# Mutations in a nanobody designed against a bacterial iron-molybdenum cofactor biosynthesis domain protein

Target sequence: MNVMIPVRPDGSVEPRFGKAPMVAVAQVDDNGHVTQWQTFEVEWDRLHDEGTEGSHHARIVRFLREHEVVACVATHAGMGMQRTLAAMKVPLLPATLPDARESVEQAMVAACAAVKDEAE

Starting nanobody (VHH) sequence: QVQLQESGGGLVQPGGSLRLSCAASGFTLSKYHMSWVRQAPGEGREWVSYIFKKGGTTYYADSVKGRFTIARDNVKNTLYLLMDSLKSDDTAVYYCARLDVRIGDGVISGGEHVWGQGTQVTVSS

A model of the two together, with the target as the first chain:
Amino acid sequence: MNVMIPVRPDGSVEPRFGKAPMVAVAQVDDNGHVTQWQTFEVEWDRLHDEGTEGSHHARIVRFLREHEVVACVATHAGMGMQRTLAAMKVPLLPATLPDARESVEQAMVAACAAVKDEAE
Amino acid sequence: QVQLQESGGGLVQPGGSLRLSCAASGFTLSKYHMSWVRQAPGEGREWVSYIFKKGGTTYYADSVKGRFTIARDNVKNTLYLLMDSLKSDDTAVYYCARLDVRIGDGVISGGEHVWGQGTQVTVSS
Repeated sequence: MNVMIPVRPDGSVEPRFGKAPMVAVAQVDDNGHVTQWQTFEVEWDRLHDEGTEGSHHARIVRFLREHEVVACVATHAGMGMQRTLAAMKVPLLPATLPDARESVEQAMVAACAAVKDEAE
Repeated sequence: QVQLQESGGGLVQPGGSLRLSCAASGFTLSKYHMSWVRQAPGEGREWVSYIFKKGGTTYYADSVKGRFTIARDNVKNTLYLLMDSLKSDDTAVYYCARLDVRIGDGVISGGEHVWGQGTQVTVSS
């Protein structure tokens, strides 16, 4: 399953979500461990300033659909972005570490452990 | 009406202890994954701890492991964060969050998380 996180070029978490210049898409196994990592220069900071708010949210939604993103990990998101993710049924999980890959893995290992806790 | 209300913050010396409370209303706390998140001045939100809805499995950020304990009281519908051995780096606004996440059969889904208003913790000599 694919998880997106805003990322800086040095691999640290990017605090901007809707205006992130770069994001990563992580492929995560059934235990929550990261198996593949790809970065994308999405330029949402520049593109946000060139269009309308509605067209920018549509751009983000299109990216999430094209990459089959099922969850996002971030330190921040505005209320508009949270509503957009909720409408797509894509949960937003907290980024808890400075490193983006480790933040994805910690969030997803925790989430996958919750699945085992529910299985009875 | 779904609400979370944090309390128990304050000023404490290094090495001290605090107990944060998060009173939940409008929903049953044990049916949701719950979390504590903190935000220090000029920084992003830092995940502190999770407690899962069934079984009560807990997770901690490495920065607080061994010093902080998340707990819940399902009778009082209240989430707690017990903080021991406090350091200046623990100074932040602490938020209680209901995570709207469902995971089953390899499918993840969710909506908007519910946040409290936060409670200030200041660790200073």

The target is a bacterial dinitrogenase iron-molybdenum cofactor biosynthesis domain-containing protein. Residues are numbered sequentially along each chain, not by an antibody scheme. The site combines a largely nonpolar stretch in and beside a strand, P91 to P94, with an alanine-rich helix carrying A110, A111 and A114.

In the starting binder, framework W47 and CDR2 Y50 rest against target P94, while CDR2 F52 and Y59 meet the helix. CDR3 supplies nonpolar contacts through V101, I103 and I108. Binder G110 and H113 hydrogen-bond to the target backbone at K89 and L92, and binder K53 and E112 form salt bridges with target E118 and R83, respectively.

All structures and binding effects are model predictions, and experiments could show otherwise. Each variant is compared with the reference, the best design so far, which is initially the starting nanobody.

## F52W and E112M

The F52W, E112M variant ranks worse and is not kept. In the reference, binder F52 lies against target A110 and A114, and binder E112 pairs with target R83. Tryptophan needs more room and methionine cannot form a salt bridge, but the variant has no reliable placement to show which matters.

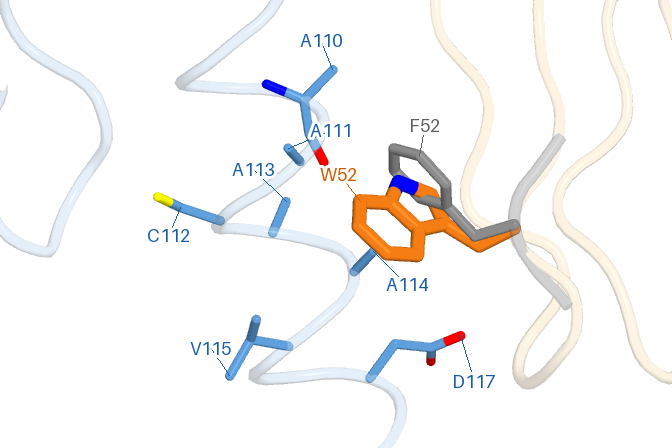
F52W overlaid on the reference pose near target A110, A111 and A114, with the old side chain gray, the new one orange and target residues blue. The close-ups each come from a single predicted structure, whose polar contacts are dashed; a bond that most other predictions lack is treated as absent in the text.

## H33I and I108V

With H33I and I108V, computed binding goes up, and this variant becomes the reference. Binder I108 contacts target M1, A71, P91 and M108, whereas the shorter valine meets M1, V70 and P91, so it appears large enough for this nonpolar patch. In CDR1, H33I gives up a marginal contact with target A114. Binder F52 gains target A111, while binder I103 loses target V115 and the salt bridge to target R83 disappears. These mixed changes do not clearly explain the gain.

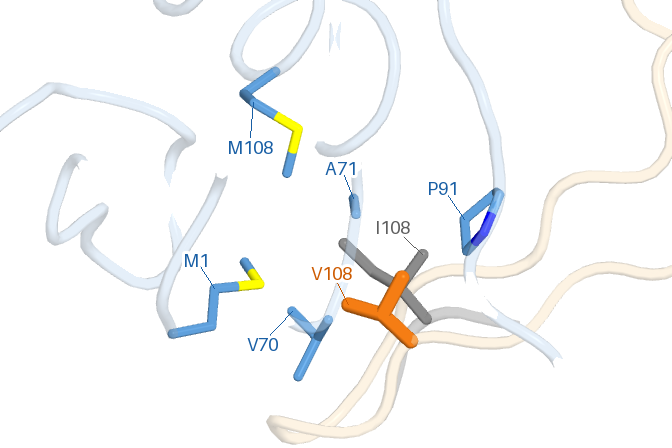
I108V with target M1, V70, A71, P91 and M108.

## V108W and G111M

V108W with G111M is strongly disfavored by the calculation. Binder V108 sits against target M1, V70 and P91, and binder G111 only grazes target A86. Both mutations add considerable bulk and may crowd CDR3 off the surface, although the variant's binding mode is uncertain. The reference stands.

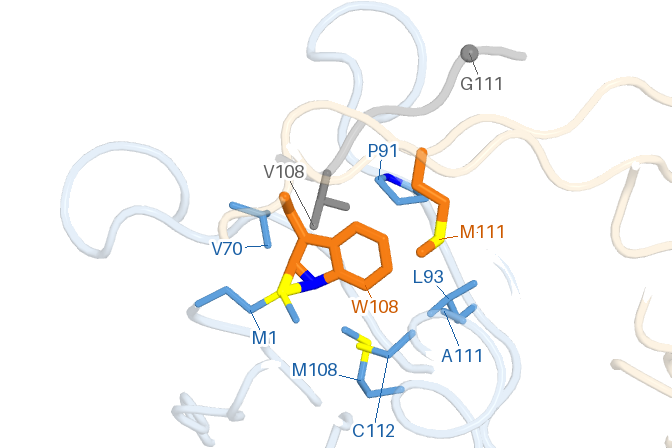
V108W and G111M, with target residues including M1, V70, P91 and L93.

## F52S, T58A and S109T

The modelled interface improves greatly with F52S, T58A and S109T, and all three are carried forward. F52S removes the ring's contacts with target A110, A111 and A114. Binder position 58 has no persistent contact before or after, and T109, like the serine, only brushes target K89 and P91.

The gains appear elsewhere: binder W47 reaches target H76 and A77, and binder K53 reaches target A114. A smaller residue at 52 may let the nanobody settle differently, but no mutation is tested alone.

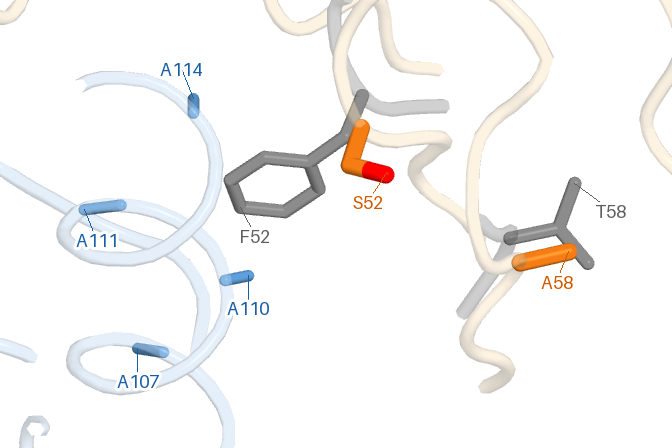
F52S and T58A with target A107, A110, A111 and A114.

## I103F and G110Y

Against the new reference, I103F with G110Y ranks far worse. Binder I103 occupies a nonpolar patch of target M1, A111, C112 and V115, while binder G110 bonds backbone to backbone with target K89. Aromatic rings may be too large for either place, but the model cannot position the variant with confidence.

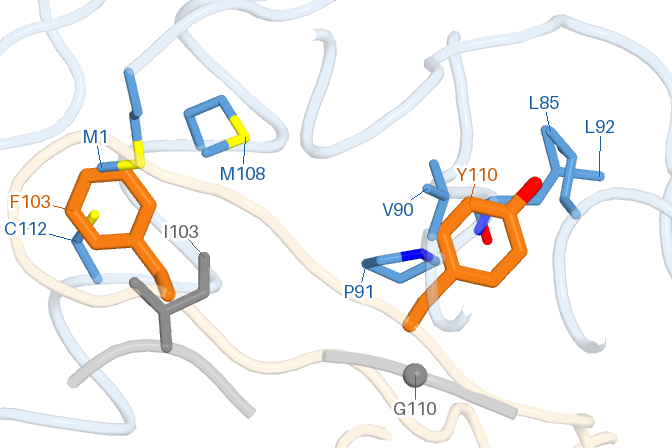
I103F and G110Y overlaid on the reference pose near target M1, L85, V90 and C112.

## K31R and G110E

K31R and G110E together are predicted to be very damaging. Binder position 31 has no lasting target contact with either side chain. G110E loses the backbone hydrogen bond to target K89, and the pose shifts, separating binder R45, E46 and V101 from target M79, H76 and P91, respectively. Glycine allows backbone shapes that other residues resist, so its loss is the likelier cause.

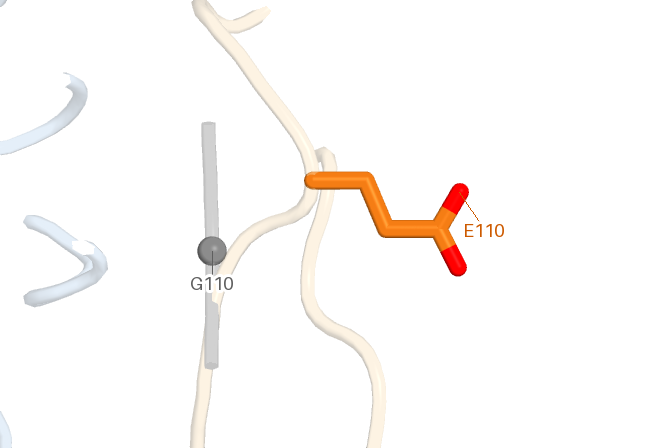
G110E, with the reference binder overlaid on the variant's pose and no target residue near enough to draw.

## I33V and Y50R

Computed binding drops sharply with I33V and Y50R. Binder I33 only skims target A110 and A111, whereas binder Y50 covers target P94 and T96 and hydrogen-bonds to Q106. A flexible, charged arginine is plausibly a poor substitute for that ring, though no dependable complex emerges to confirm it.

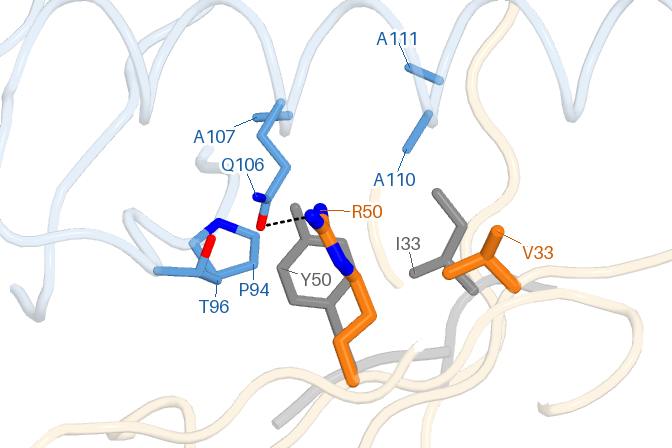
Y50R and I33V with target P94, T96, Q106 and A110.

## I33M, I103L and E112I

The variant carrying I33M, I103L and E112I ranks far worse. Binder M33 makes firmer contact than isoleucine, against target A110 and A114. Binder L103 keeps target A111, C112 and V115 but loses M1. E112I trades contact with target A86 for a faint one with L92.

Nearby, binder G110 and H113 lose their hydrogen bonds to the target backbone, and binder W47 leaves target A77. These losses probably outweigh the added packing, but cannot be assigned to one mutation.

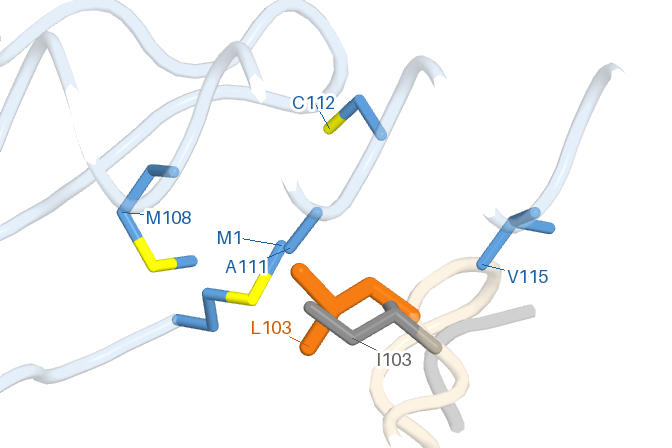
I103L with target M1, M108, A111, C112 and V115.

## Y59R and T109N

The calculation heavily disfavors Y59R with T109N. Binder Y59 leans on target Q106, and binder T109 lies at the fringe of target K89 and P91. The mutations exchange a ring for a positive charge and remove a β-branched residue beside binder G110. With the variant's placement unresolved, the contacts do not identify the cause.

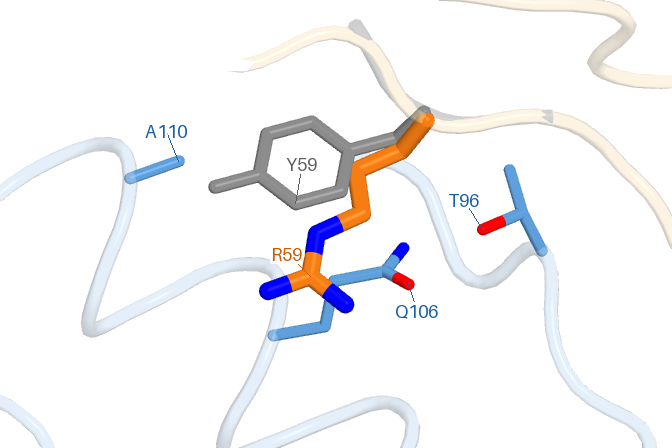
Y59R overlaid on the reference pose near target T96, Q106 and A110.

## L99F, T109N and G110A

Combining L99F, T109N and G110A sends computed binding far down. In the reference, binder L99 meets target P94, binder T109 lightly touches target K89 and P91, and binder G110 bonds to the K89 backbone. The variant has no well-defined pose. Even a methyl group at 110 may disturb the loop, but the larger ring at 99 or the recurring T109N could also be responsible.

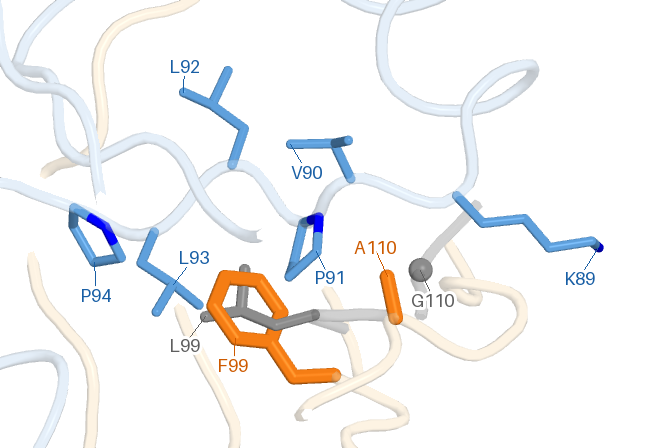
G110A and L99F with target K89 through P94.

## G110E and H113M

The modelled interface deteriorates markedly with G110E and H113M. Glutamate at 110 again loses the bond to target K89. Binder H113 rests on target Q82 and hydrogen-bonds to the L92 backbone, while methionine, which lacks a side-chain donor, only brushes both. Binder R45 and W115 also lose target M79, suggesting that the CDR3 hydrogen bonds help seat the framework.

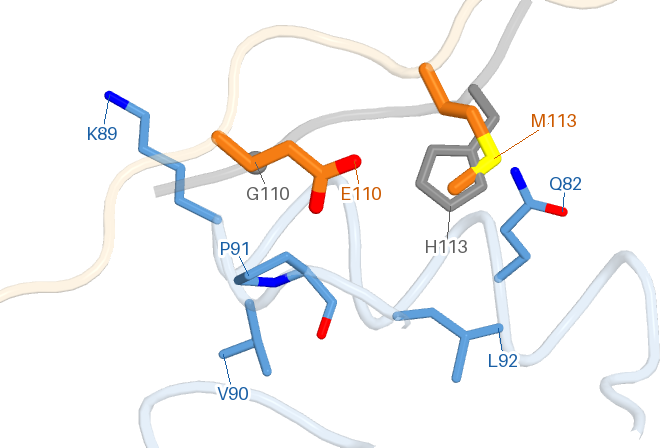
G110E and H113M with target Q82 and K89 through L92.

## I103W and G110I

I103W with G110I is predicted to be severely damaging. Tryptophan brings a large, rigid ring to the patch around target C112 and V115, and isoleucine restricts the backbone where glycine bonds to target K89. The variant cannot be placed reliably, so crowding and loop strain remain inferences.

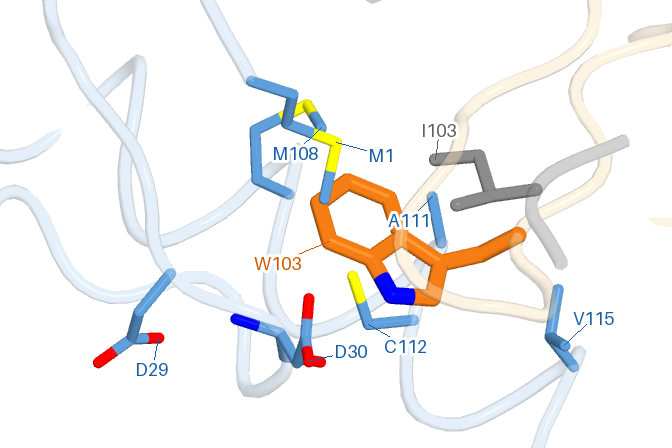
I103W overlaid on the reference pose near target M1, D30, C112 and V115.

## I33R and E112G

With I33R and E112G, the design ranks far below the reference. Binder I33 lies at the edge of target A110 and A111, which offer no charged partner for arginine. Binder E112 contacts target A86, and glycine removes that side chain and may loosen CDR3. Either could matter, as the model settles on no clear arrangement.

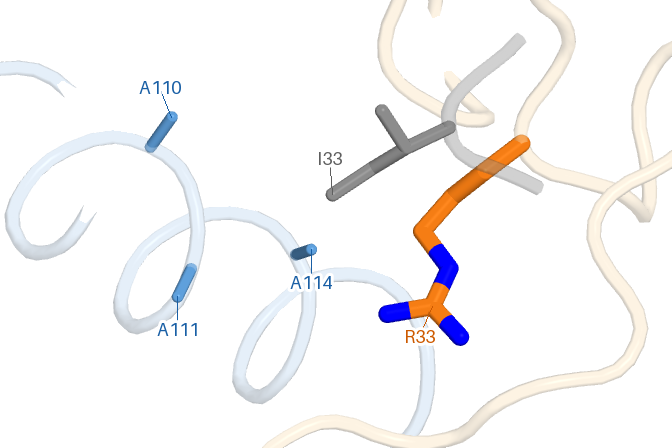
I33R with target A110, A111 and A114.

## Y50H and E112D

Y50H and E112D are strongly disfavored in the calculation. Histidine is smaller than tyrosine and may not span target P94, T96 and Q106. Aspartate keeps the charge of binder E112 but has less reach toward target A86. The variant's own contacts are too uncertain to test either idea.

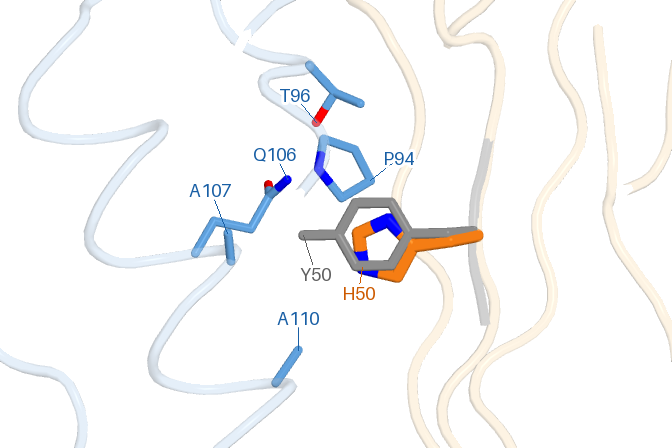
Y50H overlaid on the reference pose near target P94, T96 and Q106.

## K53A, Y59E and R102H

Computed binding falls steeply with K53A, Y59E and R102H. K53A removes a contact with target A114 and the salt bridge to target E118. Y59E keeps contact with target Q106 and adds a hydrogen bond, while binder position 102 has no stable contact in either form. Binder W47 loses target H76 and A77 and a hydrogen bond to the A74 backbone. The new bond apparently cannot offset these losses.

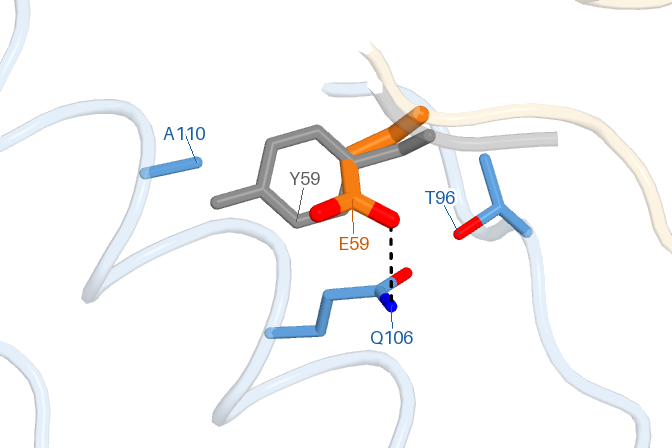
Y59E with target T96, Q106 and A110.

## I103L and E112R

I103L with E112R is predicted to be advantageous and becomes the reference. Binder L103 retains target C112 and V115 but gives up M1 and A111, and binder V108 loses target V70. E112R moves that position's contact from target A86 to R83, bringing like charges close.

Arginines can stack despite their charge, but the contacts do not readily explain the gain. Since I103L also appears in a much poorer variant, with I33M and E112I, the accompanying mutations evidently matter.

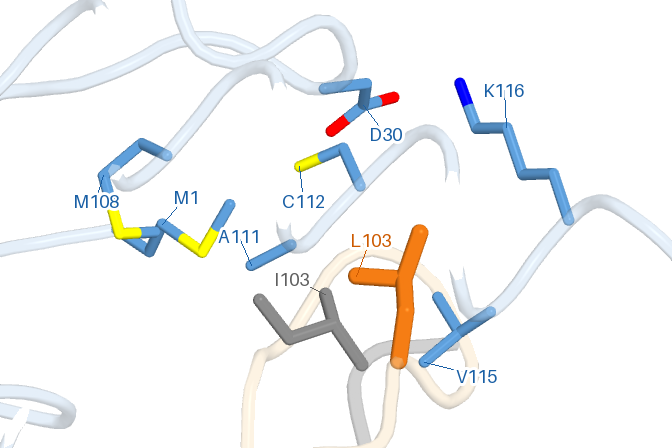
I103L with target residues including M1, A111, C112 and V115.

## K53R, L103F and R112Y

The K53R, L103F, R112Y variant ranks far worse than the updated reference. Binder K53 contacts target A114 and D117 and hydrogen-bonds to the A114 backbone. Binder L103 meets target C112 and V115, and binder R112 lies along target R83. No trustworthy pose results, but the outcome agrees with the other variants that put a ring at 103.

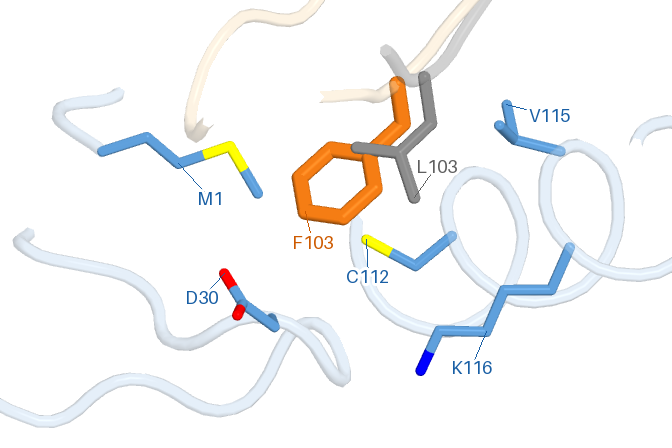
L103F with target M1, D30, C112, V115 and K116.

## Y59S, V101F and G110D

Y59S, V101F and G110D together lower computed binding substantially. Serine removes the ring that meets target Q106, phenylalanine enlarges a valine nestled among target P91, L93 and A111, and aspartate replaces the glycine bonded to target K89. Each is a plausible liability, and the variant's uncertain placement leaves them unseparated.

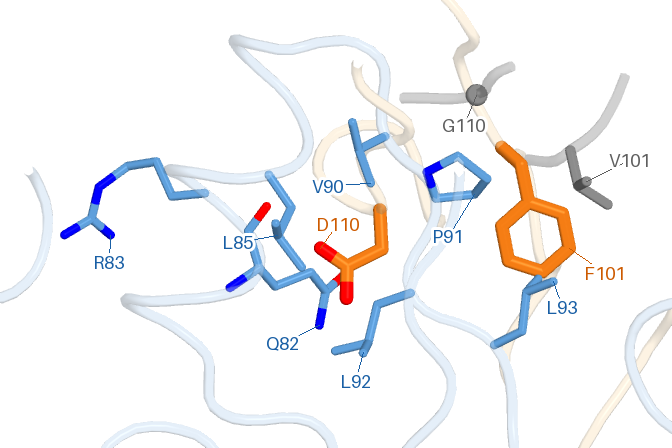
V101F and G110D overlaid on the reference pose near target Q82, L85, P91 and L93.

## Final design

The best design is the variant that introduces I103L and E112R, and it ranks far better than the start. It also carries H33I, F52S, T58A, I108V and S109T, and its interface is predicted with confidence.

Final sequence: QVQLQESGGGLVQPGGSLRLSCAASGFTLSKYIMSWVRQAPGEGREWVSYISKKGGTAYYADSVKGRFTIARDNVKNTLYLLMDSLKSDDTAVYYCARLDVRLGDGVVTGGRHVWGQGTQVTVSS

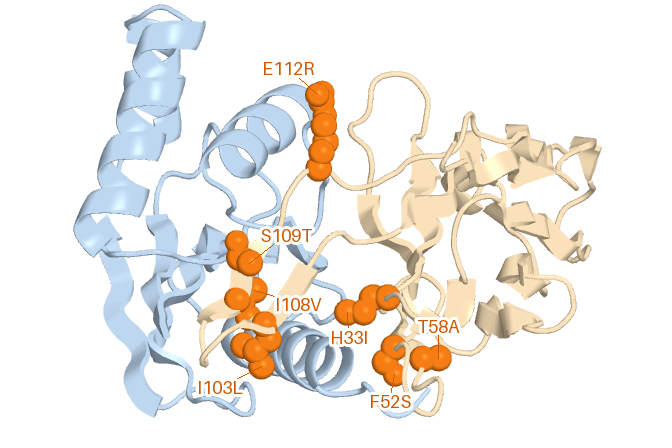
The final complex, with the target pale blue, the binder pale orange and side chains that differ from the start shown as orange spheres.

## What the target wants from a binder

The predictions favor a CDR3 that hydrogen-bonds to the target backbone, with binder T109 and G110 at target K89 and binder H113 at target L92. Every variant replacing G110 ranks far worse, even with alanine. Around these bonds, the calculation prefers aliphatic side chains: binder L99 on target P94, binder V101 on target P91, L93 and A111, leucine or isoleucine at 103 against target C112 and V115, and binder V108 on target M1, P91 and M108.

Aromatic residues carry the other part of the modelled interface. Binder W47 spans target H76, A77 and L92 to P94, and binder W115 meets target M79 and Q82, although neither tryptophan is varied. Tyrosines at binder 50 and 59 are favored beside target Q106, as is lysine at 53 beside target A114 and D117. The best design has a small serine at 52 and isoleucine at 33, near the alanine-rich helix. Its arginine at 112 suggests that a salt bridge to target R83 is dispensable.

The predictions argue against replacing binder G110, Y50 or H113, and against aromatic rings at binder 99, 101, 103 or 108. Because every variant combines mutations, these preferences are inferences, best supported where the pattern repeats: glycine at 110 and no ring at 103.